The target is a tRNA-binding domain-containing protein from Candidatus Micrarchaeota, possibly a single domain of it.

Target sequence: MATLEDFQKLDLRVGKVIDVQDADTKKPMYVLKIDFGELGIKQAIAGIKPFYTEEEILNKKFIFVVNIEPKKIANVLSECMILAASFNDKEKVVILQPEKDIEIGSKVS

Starting nanobody (VHH), numbered sequentially along the chain: EVQLVESGGGLVQTGDSLRLSCAASGSISSIPYMAWFRQAPGKQRELVARVKIDGSTFYADFAKVRFTISRDTAKQTVYLQMSSLRPEDTAVYYCAVSRPLDFYWGQGTQVTVSS

Here is the predicted structure of the unmutated complex.
Amino acid sequence: MATLEDFQKLDLRVGKVIDVQDADTKKPMYVLKIDFGELGIKQAIAGIKPFYTEEEILNKKFIFVVNIEPKKIANVLSECMILAASFNDKEKVVILQPEKDIEIGSKVS
Amino acid sequence: EVQLVESGGGLVQTGDSLRLSCAASGSISSIPYMAWFRQAPGKQRELVARVKIDGSTFYADFAKVRFTISRDTAKQTVYLQMSSLRPEDTAVYYCAVSRPLDFYWGQGTQVTVSS
């Protein structure tokens, strides 16, 4: 059973995707660079390429976990994770956005 | 390690044109992504346009008609041609370079458009 205190350990932020590049990986993935305002620019590797084109995600705001342990994947450092809903073991993957516009770096709770 | 030097900003009148330049220098010859961002007073930084090494471009909606991004790969230089300038285009314009492992900003060049 997760407590409120457990949830509060996650640092969830609104970030704006400012760069999208193909990852040099066997699976179809993107390397994303995300502007989090005062938190700076962070990088993520995300398996959303089968579901999204670059044009659908560049210059748009999404929700990220920014305090996960960084992990190297294909010589790229993944520093945060984009939040997505998935259905039926990834038959559909849909990334989450703020319902209304809000400032880059806003805390999510 | 990439150094970015912007130039071409200044004070202009509504309706004028300006061309911004940004020269990249450093240890590597290939830069996949070059871009312009801007930051108006009291606002957060926003993408204006970006160009990839293959020449493909992306423009923010406000820039699609009036601005043109281009690059000279031999000079490692990105340009922003701005036409029909309006007071709302007043901002500091930043050059940016992205590679798989790093991201760099320039120091910015001021563009001020008087009515």

All structures and changes in binding described here are predictions, not measurements.

The first round puts threonine in place of the binder's Ser98, a CDR3 residue that hydrogen-bonds to target Asp19 and Lys33. The variant is predicted to bind less well than the template, the best design so far. No reliable pose emerges, but the added methyl group may crowd the site.

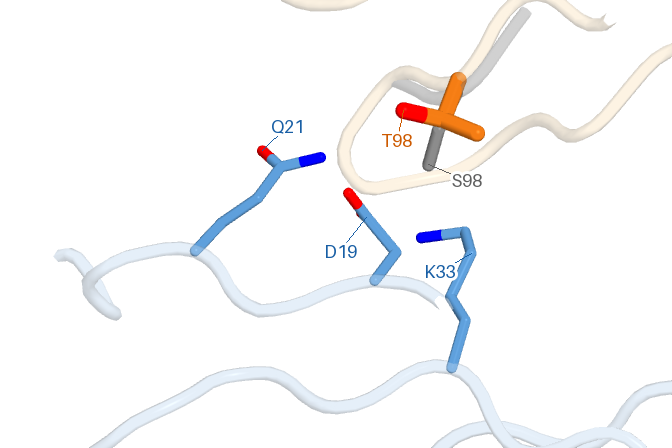
Threonine in place of Ser98, with target Asp19, Gln21 and Lys33; close-ups show the old side chain gray, the new one orange and target residues blue. Only one of the repeated predictions is pictured each time, with dashes for its possible hydrogen bonds; a bond that most other predictions lack is treated as absent in the text.

Next, asparagine in place of Ser98 alters the same hydrogen-bonding side chain. According to the model, binding decreases sharply. The pose is again uncertain; polarity alone is apparently no substitute for serine's small size.

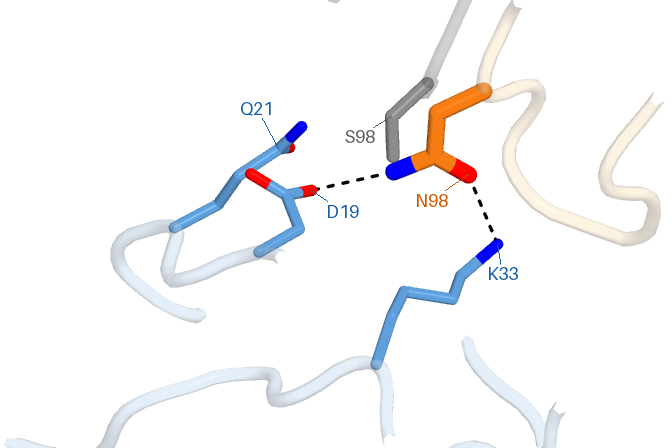
Asparagine in place of Ser98, with target Asp19, Gln21 and Lys33.

Asparagine in place of Ser98 is then paired with leucine in place of Pro100, which grazes target Gln21, Lys33, Gln43 and Val76. Predicted binding suffers badly. There is no dependable pose, and asparagine alone could account for the loss.

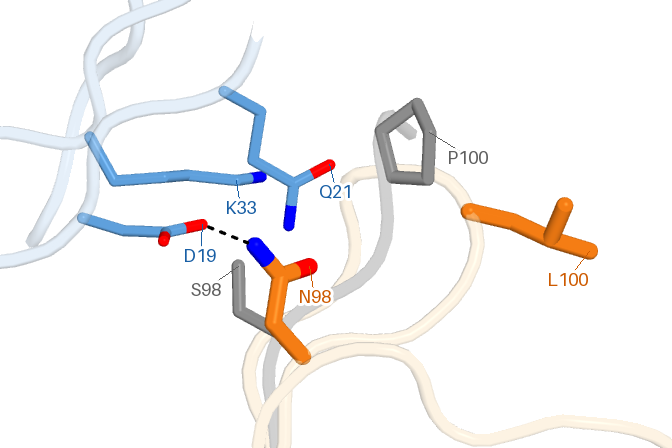
Asparagine in place of Ser98 and leucine in place of Pro100, with target Asp19, Gln21 and Lys33.

Glutamate in place of Asp102 lengthens a CDR3 side chain that brushes target Lys33. Against the template, the computed outcome is a wash. Glutamate keeps both the light contact and the negative charge, and binder Ser98 now rests against that lysine. The template stands.

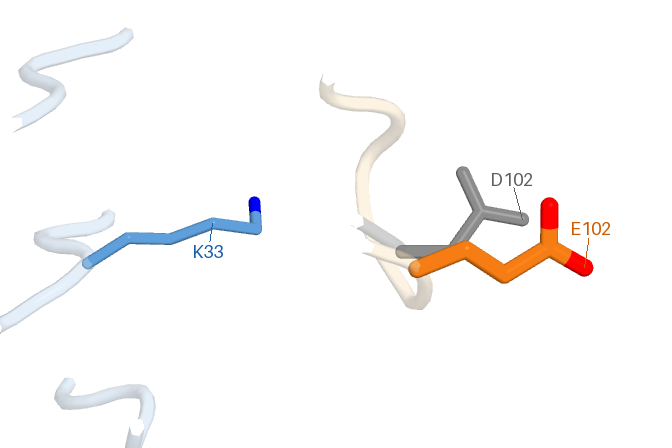
Glutamate in place of Asp102, with target Lys33.

In CDR1, the binder is altered by arginine in place of Tyr33, which lies against target Asp19 and hydrogen-bonds to the Ile18 backbone. Its modelled grip tightens, and this variant becomes the template. Arginine meets target Asp19 and Gln21, forming a salt bridge with the former, and bonds to the Val20 backbone. Charge pairing probably helps, although CDR3 also shifts: the binder's Asp102 backbone, for example, now bonds to target Lys33.

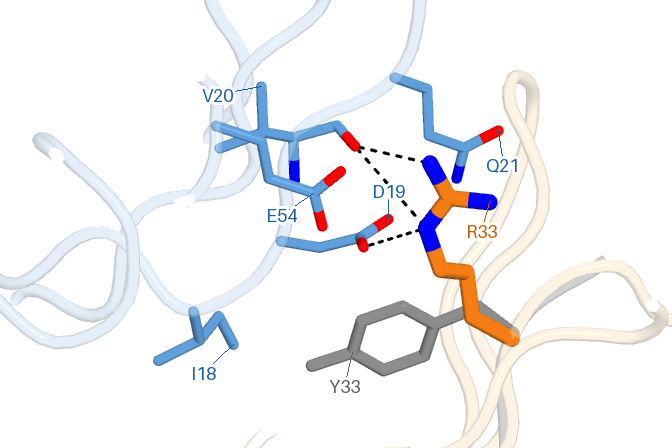
Arginine in place of Tyr33, with target Ile18, Asp19, Val20, Gln21 and Glu54.

The following round puts serine in place of Asp102, the residue making that backbone bond. The variant is expected to be less able to bind. Serine only skims target Lys33, and binder Arg33 no longer nestles against target Asp19. Losing a negative charge near the lysine may be the cause.

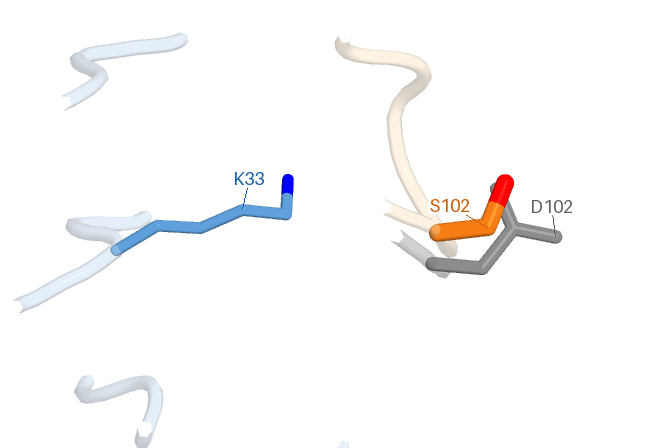
Serine in place of Asp102, with target Lys33.

Two CDR3 swaps come together: lysine in place of Pro100, which rests on target Gln21, and serine in place of Leu101, which rests on target Val76. In the model they increase binding, and both enter the template. Lysine contacts target Val76 and bonds through its backbone to Gln21, while serine lightly touches target Gln43, Asn75 and Val76. The loop may settle more easily, but this round cannot divide the credit.

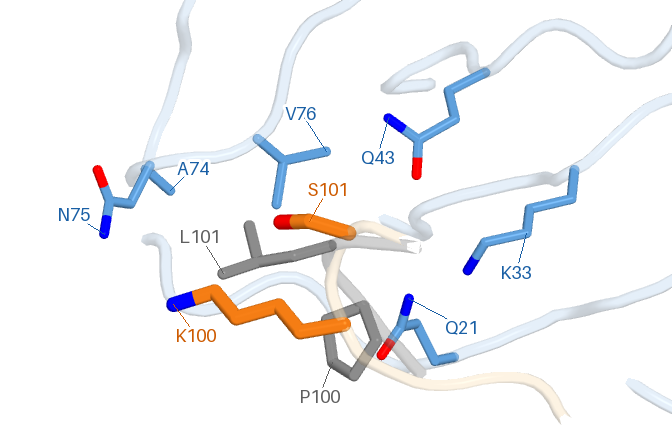
Lysine in place of Pro100 and serine in place of Leu101, with target Gln21, Lys33, Gln43, Ala74, Asn75 and Val76.

Tyrosine in place of Phe58, a CDR2 residue lying against target Glu55, Leu58 and Asn59, accompanies tyrosine in place of Asp102, now only marginally touching target Lys33. Predicted binding suffers. Binder Tyr58 gains a hydrogen bond to target Asn59 but leaves Glu55, and binder Tyr102 stays peripheral. The missing charge may matter again, though neither swap is isolated.

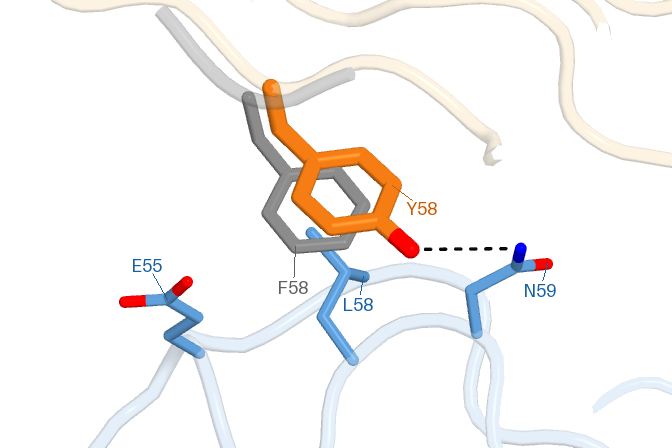
Tyrosine in place of Phe58, with target Glu55, Leu58 and Asn59.

Another pair puts lysine in place of Phe58, on that same patch, and leucine in place of Phe103, which in CDR3 covers target Ile18, Lys33 and Ile41. The computed outcome is a large loss. No trustworthy pose results; removing two aromatic rings plausibly costs nonpolar contact, though either swap could dominate.

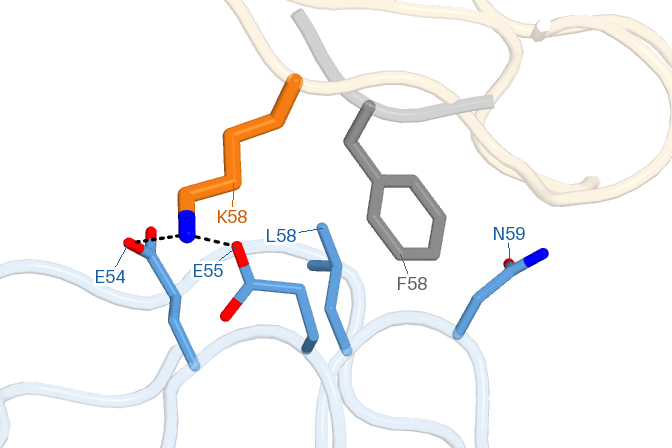
Lysine in place of Phe58, with target Glu54, Glu55, Leu58 and Asn59.

Aspartate in place of Ile31 changes a CDR1 position with no stable target contact. The binder's predicted grip tightens, and the swap joins the template. Aspartate makes no stable contact either, so the effect seems indirect and its cause is unclear. Binder Arg33, Lys100 and Ser101 gain hydrogen bonds to target Val20, Asp22 and Gln43, respectively, and the arginine no longer sits close to the like-charged target Lys33.

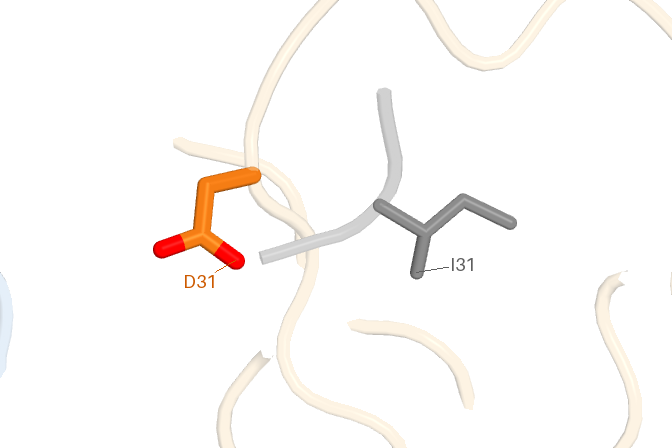
Aspartate in place of Ile31, with the earlier binder overlaid on the new pose and no target residue near enough to draw.

Proline in place of Lys100 reverses an earlier swap. The lysine now forms a salt bridge with target Asp24, bonds to the Asp22 backbone and uses its own backbone to bond to target Lys33. The proline variant is predicted to bind less well. Proline leans on target Gln21 and keeps only the last of those bonds, while binder Ser101 loses its bond to target Gln43. The rigid ring may constrain the loop.

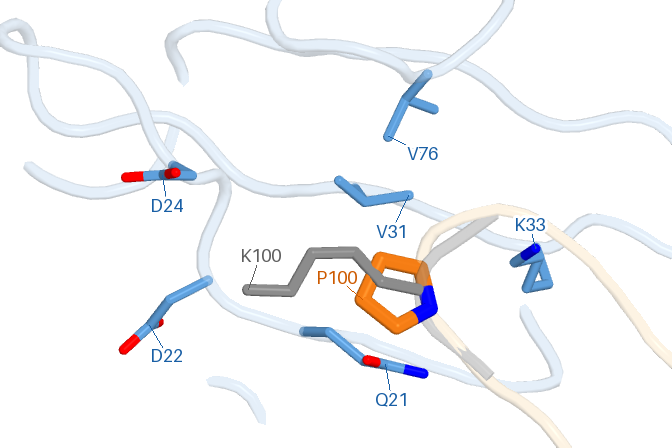
Proline in place of Lys100, with target Gln21, Asp22, Asp24, Val31, Lys33 and Val76.

Tyrosine in place of Ser98 enlarges a residue that touches and hydrogen-bonds to target Asp19. According to the model, binding falls steeply. The ring lies against target Asp19 and Lys33 and bonds to the Ile18 backbone, but binder Arg33, Lys100 and Ser101 each lose a hydrogen bond. As with threonine and asparagine, there seems to be too little room.

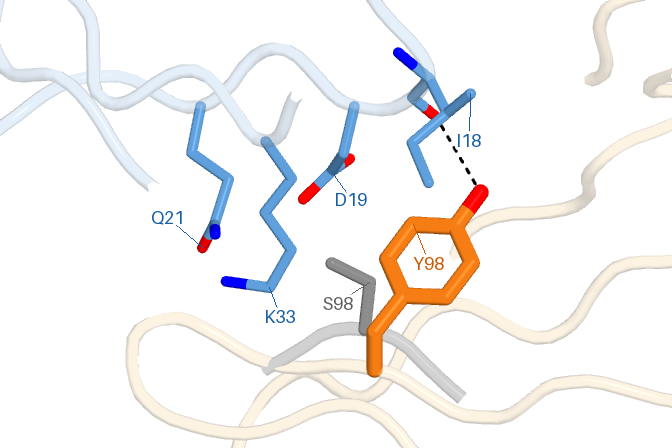
Tyrosine in place of Ser98, with target Ile18, Asp19, Gln21 and Lys33.

Leucine in place of Arg33 replaces the binder's link to target Asp19, Val20 and Gln21. Predicted binding suffers greatly. Leucine scarcely reaches the aspartate and can form neither the salt bridge nor the side-chain hydrogen bond, suggesting that both length and charge count here.

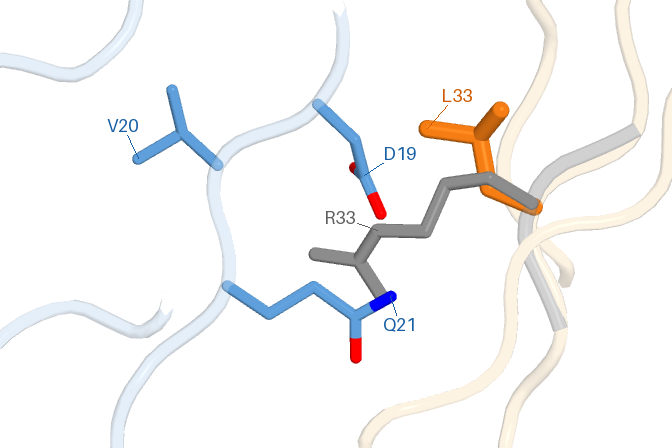
Leucine in place of Arg33, with target Asp19, Val20 and Gln21.

The next swap is histidine in place of Asp102, whose backbone again bonds to target Lys33. The computed outcome is a loss. Histidine only brushes target Lys33 and Gln43, and the bond disappears. Of the replacements tried here, only glutamate holds level, which points to a preference for negative charge.

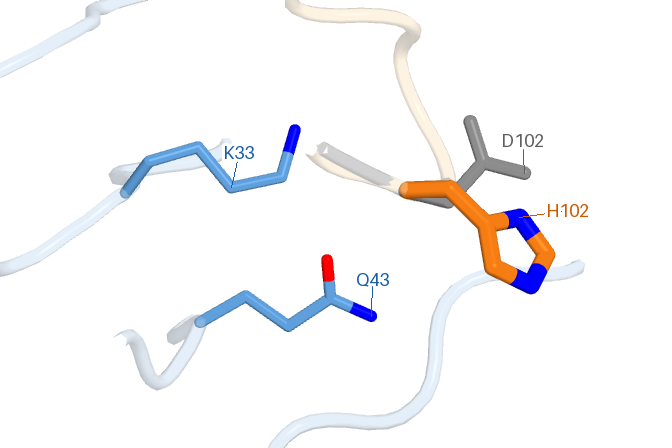
Histidine in place of Asp102, with target Lys33 and Gln43.

The binder is then altered by leucine in place of Lys100, the partner of target Asp22, Asp24 and Lys33. Its modelled grip stays about the same, and the template keeps lysine. Leucine settles against target Gln21, Val31 and Val76. Nonpolar contact apparently makes up for the polar bonds, so the salt bridge looks dispensable.

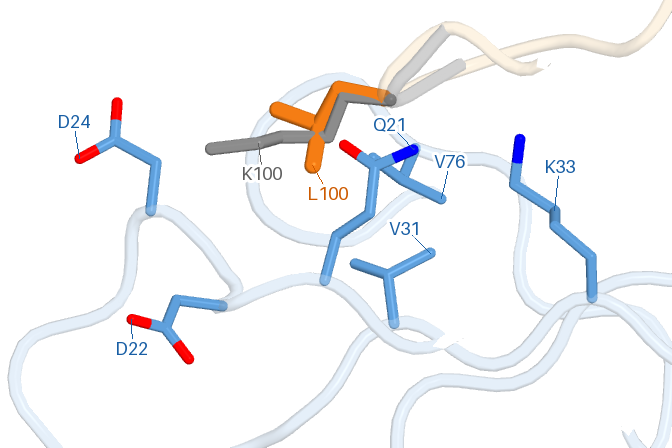
Leucine in place of Lys100, with target Gln21, Asp22, Asp24, Val31, Lys33 and Val76.

Histidine in place of Arg99 changes a CDR3 residue whose backbone bonds to target Lys33. The variant is expected to be less able to bind. Histidine holds no lasting contact, binder Arg33 and Lys100 lose their bonds to the target backbone, and Arg33 moves near the target's Lys33. Arg99 may therefore support the loop's shape.

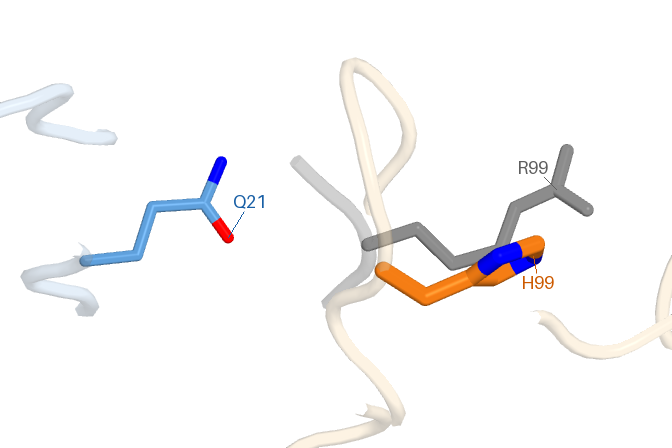
Histidine in place of Arg99, with target Gln21.

Leucine in place of Ser101 restores the original residue where the binder's backbone bonds to target Gln43. In the model, binding decreases. Leucine returns to target Val76 and the bond is lost, so a small residue may position this backbone better.

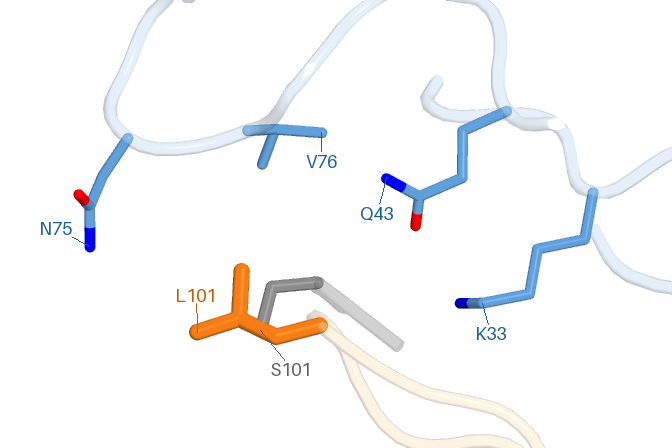
Leucine in place of Ser101, with target Lys33, Gln43, Asn75 and Val76.

The best design carries aspartate in place of Ile31, arginine in place of Tyr33, lysine in place of Pro100 and serine in place of Leu101. It has a confidently modelled interface and is predicted to bind far better than the starting nanobody.

Final sequence: EVQLVESGGGLVQTGDSLRLSCAASGSISSDPRMAWFRQAPGKQRELVARVKIDGSTFYADFAKVRFTISRDTAKQTVYLQMSSLRPEDTAVYYCAVSRKSDFYWGQGTQVTVSS

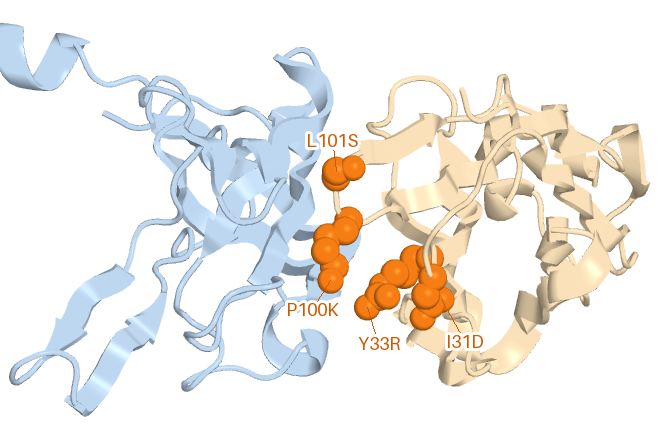
The final complex, with the target pale blue, the binder pale orange and side chains that differ from the start as orange spheres.

For this target, the predictions favor a polar network around its Asp19, Gln21 and Lys33. On the binder, that means arginine at 33 to pair with target Asp19, serine at 98, arginine at 99, lysine or leucine at 100, serine at 101 and an acidic residue at 102, with aspartate at 31 helping indirectly. They disfavor larger residues at 98, leucine at 33 or 101, histidine at 99, proline at 100 and loss of the charge at 102.

Around this network, binder Phe58 covers target Leu58 and Asn59, and binder Phe103 covers target Ile18 and Ile41. Both rings seem worth keeping, although they are changed only in paired swaps. The remaining modelled contacts are untested: binder Arg50 and Lys52 form salt bridges with target Glu54, while framework Phe37, Leu47 and Trp105 meet target Ile18, Asn59 and Ile41, respectively, and framework Gln44 meets target Glu103 and Ile104.